Nanobody edits against a bacterial serine aminopeptidase S33 domain protein

The site on this bacterial serine aminopeptidase S33 domain-containing protein posed a problem of mixed chemistry. Its loops and helices set aromatic and aliphatic side chains among polar groups and exposed backbone, so a binder had to cover greasy surface without burying polar atoms unpaired. All structures and binding effects described here were computed and would need experiments to confirm them.

Target sequence: MGIVHEVCDQIAPALWVYAEDREQASHKGAVFFYHGLGSAKEQSLKELESLAAHGFLAIGIDNRGHGARRYADFEARFSGENPDFGSELIAAVRATAAELPHLIDAYLAEGWIQPEKLGLVGVSMGGYIAYAAILAEPRLKAVSVILGSPYWRESPAESPAHRPERFFPCALLSQNAGQDQAVPAQFARDFHQALQTYYAQAPERLAYFEYPESGHFMREEDWDLCWQRSISWFENNL

Starting nanobody, 113 residues: DVQLQASGGGSVQAGGSLRLSCVASQNVNSFIVMGWYRQVPGSQRERVALIYFPFTEYAGSVEGRFTISRDNAKNSIYLQMNNLKPEDSAVYYCRARKDSVYWGQGTQVTVSS

Folding the sequences together gives this model.
Amino acid sequence: MGIVHEVCDQIAPALWVYAEDREQASHKGAVFFYHGLGSAKEQSLKELESLAAHGFLAIGIDNRGHGARRYADFEARFSGENPDFGSELIAAVRATAAELPHLIDAYLAEGWIQPEKLGLVGVSMGGYIAYAAILAEPRLKAVSVILGSPYWRESPAESPAHRPERFFPCALLSQNAGQDQAVPAQFARDFHQALQTYYAQAPERLAYFEYPESGHFMREEDWDLCWQRSISWFENNL
Amino acid sequence: DVQLQASGGGSVQAGGSLRLSCVASQNVNSFIVMGWYRQVPGSQRERVALIYFPFTEYAGSVEGRFTISRDNAKNSIYLQMNNLKPEDSAVYYCRARKDSVYWGQGTQVTVSS
């Protein structure tokens, strides 16, 4: 069974990965993948191919200002010497999440994806995008957030963490690293505790795991388990 | 194409200090993460220190003794190694990740008791 790669540039630059039959994959589920800061959709190919090998239509998206749409001033904008680094990051997170409903509308209009079969996984910056995407796009059925935070230090009042009532019924998995200094696990951990009341009628749609020995660049065995849990999440909820 | 040039190794008595340098052919803040790895004969390379602005991470065996830093103007990262121990003896490699993983040539550090 062969793996197919296909480029689509409607709304956002996208890399589609699926096993042979795109239509069959879309009926199992379309899974959007958002990468970390400084990366691009092509650098997630191992993960996209893993999703495809499990029968999903994997859709890797270039975040705003990344990949095929990289900002001309990317290095200056996302430099530690830029006092606006944090606000620039959150602006790109917000812009990327806000475009998802339009992307889904365009794909649905073409018949390329199926309603009720929409998943999303995001890593690091993509994890911030993933939480924001749940608020922006109620059609998401299952989301896996890896090394993300629902709290925005630069815009606390606008953070997804301040809207816990808006997450159910999306099946939400969050996974964080206990030694992560870039994205402290505490914010996702505390948010998942707050979400428990809102998920009381379907507690199986909410899950949190923490890897106490990993930093932001996870140990290989922890990443492998984290990724397997994300695959299982989509298998169980799409 | 990315090239990484590591230097600064040498021989030193236990308790001494060395400073490793790695000069990149591209702007160092264009990489997702850079770091130092080390290898003794017959072992796999092990991670020593990572820098991914504004954060750093260290192996437990070197924390408090080694400091990784970055100088954007010189397109360089550094590893300041203080209070060196014989078990720190190894070939040290600079590593950078962007679209691929890139390695520098090794520089030998030898710590004598």

Positions are numbered sequentially along each chain, not by an antibody scheme. In the starting model, the binder's I32, V33, L50 and Y52 gathered around target F217. The rest of CDR2 reached target S79, G80, Q181, A182, G215 and H216, while binder N72 and K98 hydrogen-bonded to target E81 and Q43, respectively. A script chose the edits and applied them to the current lead, the best design up to that point, which was initially the starting nanobody.

Trial 1 changed V to M at position 33 in CDR1, L to F at position 50 in CDR2 and K to Q at position 98 in CDR3. V33 and L50 had rested against target F217, and the backbone of K98 had bonded to target Q43. Predicted affinity worsened sharply, and the edits were dropped. The variant could not be placed reliably on the target. Enlarging two side chains beside the same ring may have crowded it, though no edit was isolated.

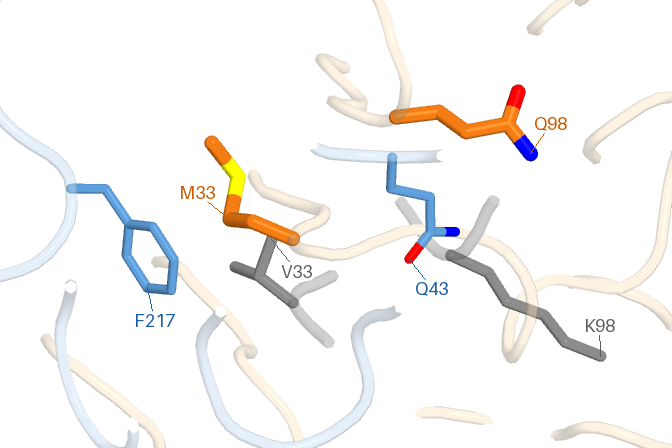
V to M at position 33 and K to Q at position 98 near target Q43 and F217, with old side chains gray, new ones orange and target residues blue. These views use one predicted model apiece and draw its polar contacts as dashes; the text follows the consensus of the predictions, so the two can differ.

Trial 2 changed S to D at position 30 in CDR1 and F to L at position 55 in CDR2. S30 had grazed target E75, and F55 had lain against target Q181 and A182. The target was predicted to be bound far worse than by the current lead, which stayed in place. No dependable pose emerged. Aspartate could have repelled E75, or leucine could have covered less surface than the ring.

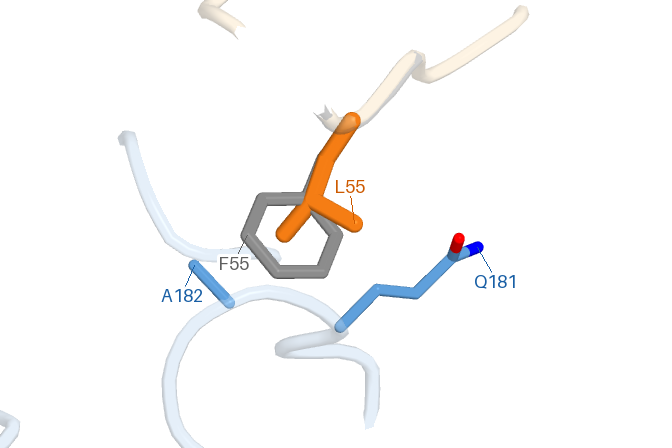
F to L at position 55 near target Q181 and A182, with the variant laid onto the earlier design's pose.

Trial 3 changed S to A at position 30 and T to I at position 56 in CDR2. The old residues had only brushed target E75 and Q181, respectively. For this binder, the pair severely hindered modelled binding and was discarded. Again the pose was uncertain, and such faint contacts did not explain the loss. Both edits removed a hydroxyl, which may have helped hold a binder loop in shape.

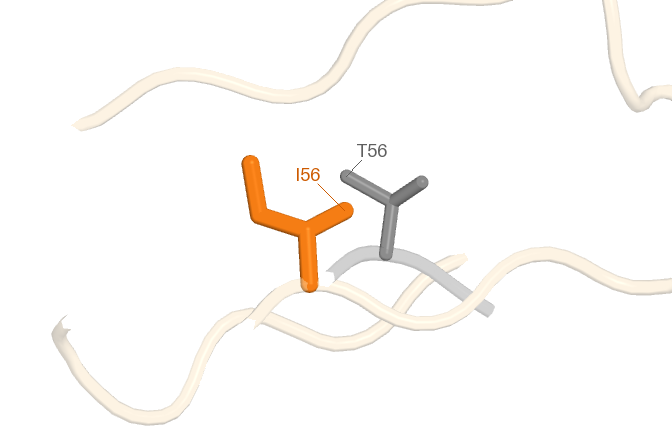
T to I at position 56, with no target residue close enough to be drawn.

Trial 4 changed Y to G at position 52 in CDR2 and F to M at position 55. Y52 had sat against target H216 and F217, and F55 against target Q181 and A182. The variant was expected to bind about as strongly as before, so the current lead was kept. The pose shifted, however. G52 hardly reached F217, while M55 now covered A182, H216 and F217. Binder F53 left target G80 for L37, F74 and F78, and binder I32 lost target G38 and F217. Flexible methionine apparently took over surface that the tyrosine had vacated.

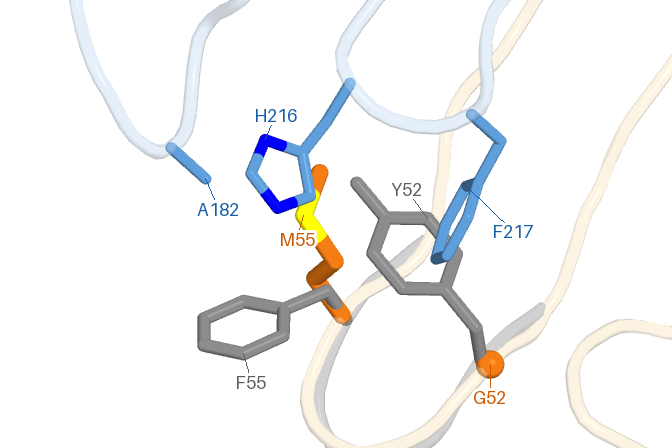
F to M at position 55 and Y to G at position 52 near target A182, H216 and F217, with the old binder laid onto the new pose.

Trial 5 changed N to S at position 29 in CDR1, where asparagine had skimmed target E75 and S79. The computed effect on binding was essentially null, and the current lead stood. Serine kept only the light touch on E75. Exchanging small polar residues at the rim probably left little to gain or lose.

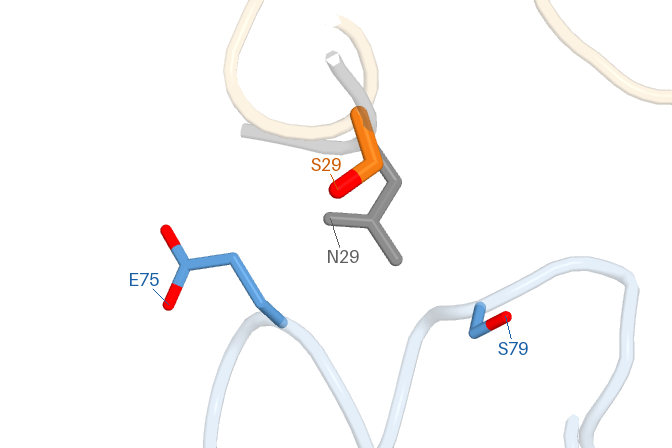
N to S at position 29 beside target E75 and S79.

Trial 6 changed N to S at position 29, F to Y at position 55 and R to E at position 97 in CDR3. N29 had been marginally in contact with target E75 and S79, F55 had covered target Q181 and A182, and R97 had grazed target F217. The model suggested higher affinity than before, and this variant became the current lead. S29 still brushed E75, Y55 kept the old ring's partners, and E97 had no lasting contact. The backbone of binder T56 gained a hydrogen bond to Q181. Since the serine had been neutral alone, the gain more likely involved the tyrosine, whose hydroxyl could suit a partly polar patch, or the charge reversal at 97.

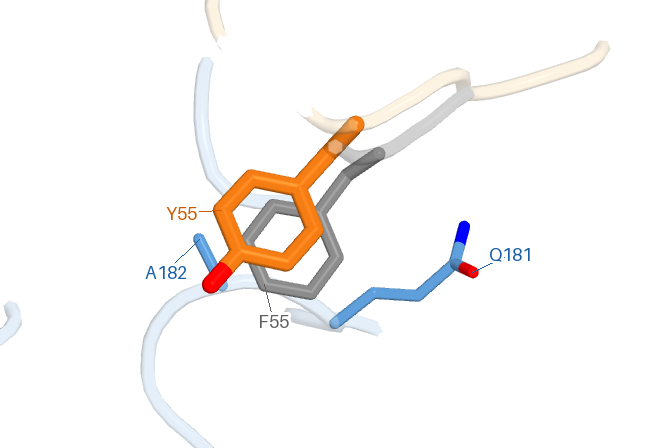
F to Y at position 55 beside target Q181 and A182.

Trial 7 changed P to G at position 54 and E to Q at position 57, both in CDR2. P54 had just reached target G80, while E57 had lain against target G215 and bonded to the backbone of H216. Predicted affinity improved, and both edits entered the current lead. G54 stayed lightly on G80. Q57 kept the glutamate's contacts and also bonded to the backbone of F217, although binder I32 lost F217 and the bond from T56 to Q181 disappeared. An amide can both donate and accept hydrogen bonds, which plausibly suited this exposed backbone better than a carboxylate. Glycine may also have let the loop settle, so the credit could not be divided.

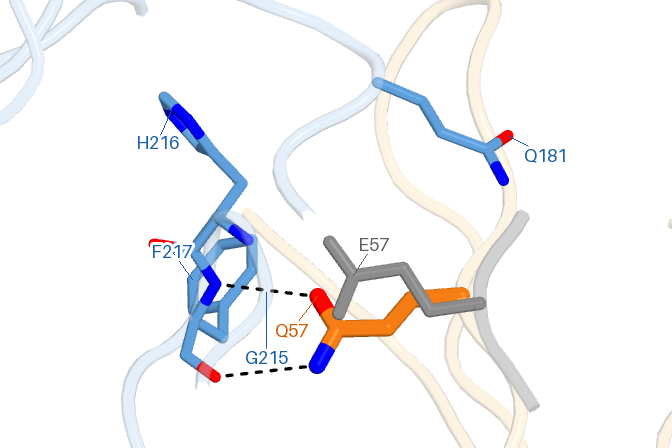
E to Q at position 57 near target Q181, G215, H216 and F217.

Trial 8 changed V to I at position 33, where valine had pressed against target F217. The target was predicted to be bound less well than by the current lead, so valine stayed. Isoleucine met the same ring and found no new partner. Its extra carbon probably strained a snug fit, in keeping with the poor showing of the methionine-containing variant in trial 1.

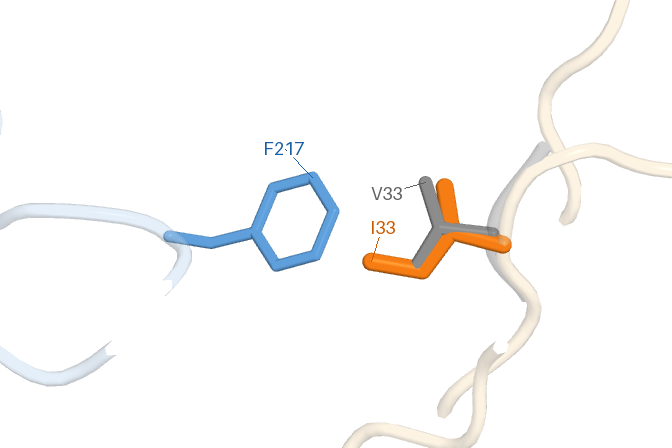
V to I at position 33 beside target F217.

Trial 9 changed F to M at position 53 in CDR2. In the current lead, this phenylalanine rested on target L37. The edit hindered modelled binding and was not kept. Methionine still reached L37, so the contacts alone did not explain the drop. A rigid, flat ring may have filled this hydrophobic area better than a flexible chain.

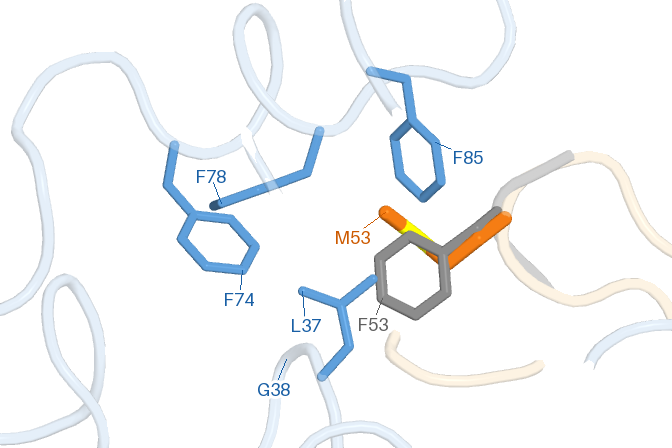
F to M at position 53 near target L37, G38, F74, F78 and F85.

Trial 10 changed S to H at position 29, G to Q at position 54 and Q to Y at position 57. S29 and G54 had lightly touched target E75 and G80, respectively, while Q57 had contacted target G215 and bonded to the backbone of H216 and F217. The variant was expected to bind much more weakly and was set aside. Yet H29 now pressed on E75, Q54 on target F85 and Y57 on H216 and F217, and binder F53 gained target F74 and F78. The backbone bonds from position 57 were gone. The added packing perhaps could not repay their loss, although either of the other edits could have contributed.

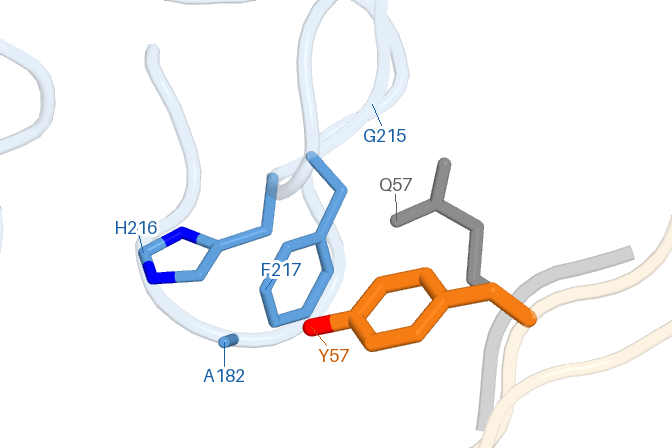
Q to Y at position 57 near target A182, G215, H216 and F217.

Trial 11 changed D to N at position 99 in CDR3, where aspartate had grazed target Q43. The computed effect on binding was about nil, and the current lead was unchanged. Asparagine made the same faint contact, suggesting that this charge mattered little.

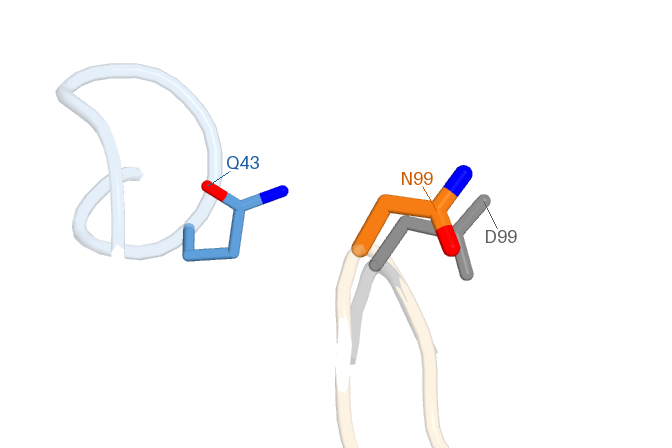
D to N at position 99 beside target Q43.

Trial 12 changed Y to F at position 52, where the tyrosine now lay against target A182, H216 and F217. The model suggested that affinity rose, and the variant became the current lead. Phenylalanine kept all those partners. The hydroxyl had shown no hydrogen bond to the target, so removing it probably spared the cost of burying an unpaired polar group.

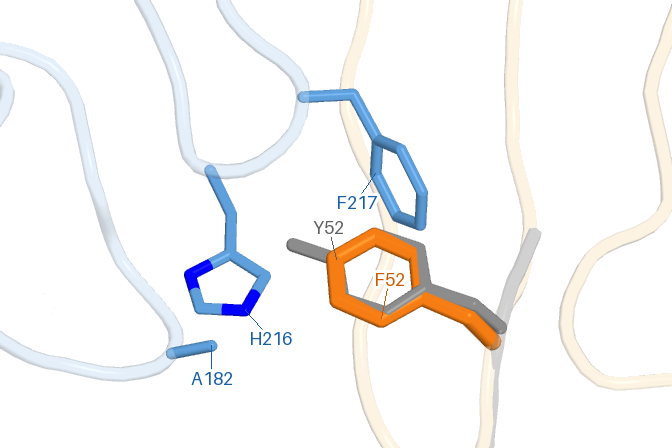
Y to F at position 52 near target A182, H216 and F217.

Trial 13 changed F to L at position 52, replacing the ring that covered target A182, H216 and F217. Predicted affinity worsened greatly, and phenylalanine was retained. The variant had no trustworthy pose. Leucine is hydrophobic too, but probably lacked the broad face needed against the target's rings. Glycine had been tolerated here in trial 4, but in a shifted pose with M55 covering that surface.

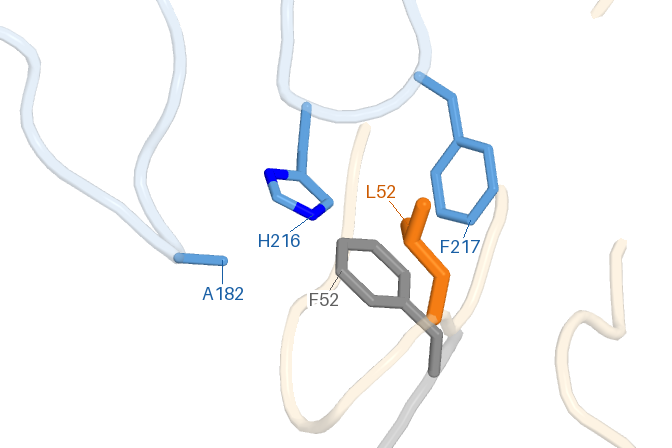
F to L at position 52 near target A182, H216 and F217, with the variant laid onto the earlier design's pose.

Trial 14 changed Y to P at position 55, where tyrosine by now sat against target F85 and A182. The target was predicted to be bound far worse than by the current lead, and the edit was rejected. No convincing placement was found. Proline removed a large side chain and restricted the backbone, either of which could have disrupted CDR2.

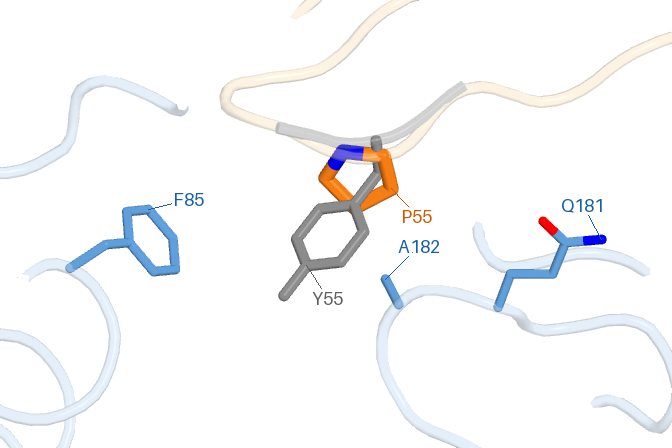
Y to P at position 55 near target F85, Q181 and A182, with the variant laid onto the earlier design's pose.

The best design overall came from trial 12 and carried S29, F52, G54, Y55, Q57 and E97 as its changes. It was predicted to bind far better than the starting nanobody, with a confidently modelled interface.

Final sequence: DVQLQASGGGSVQAGGSLRLSCVASQNVSSFIVMGWYRQVPGSQRERVALIFFGYTQYAGSVEGRFTISRDNAKNSIYLQMNNLKPEDSAVYYCRAEKDSVYWGQGTQVTVSS

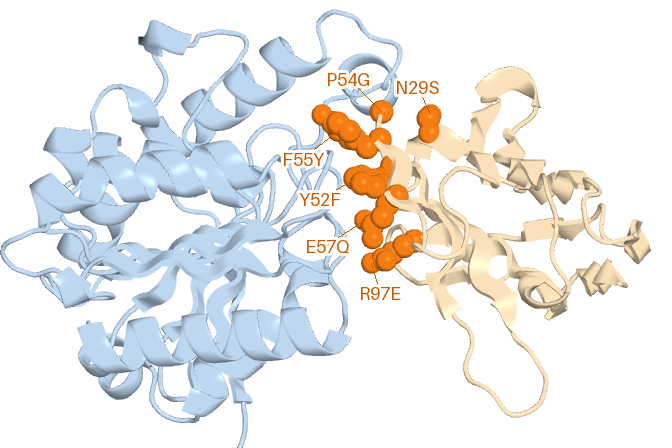
The whole final complex, with the target pale blue, the binder pale orange and side chains that differ from the start as orange spheres.

The predictions favored a close hydrophobic fit around target F217, built from a compact valine at binder position 33, leucine at 50 and phenylalanine at 52, which also covered target A182 and H216. They favored a ring at 53 against target L37 and F85, and the best design placed tyrosine at 55 against F85 and A182. The exposed target backbone at H216 and F217 appeared to want hydrogen-bonding partners, supplied by binder Q57 and, at F217, framework R47. Binder I32 on target G38 and S39, and the K98 backbone bond to target Q43, completed the interface, while conservative polar swaps at 29 and 99 made little difference. The predictions argued against extra bulk at 33, a hydroxyl or a lone leucine substitution at 52, methionine at 53 and proline at 55. Less certainly, because those edits came in groups, they argued against replacing S30 or T56, or trading the amide at 57 for a ring.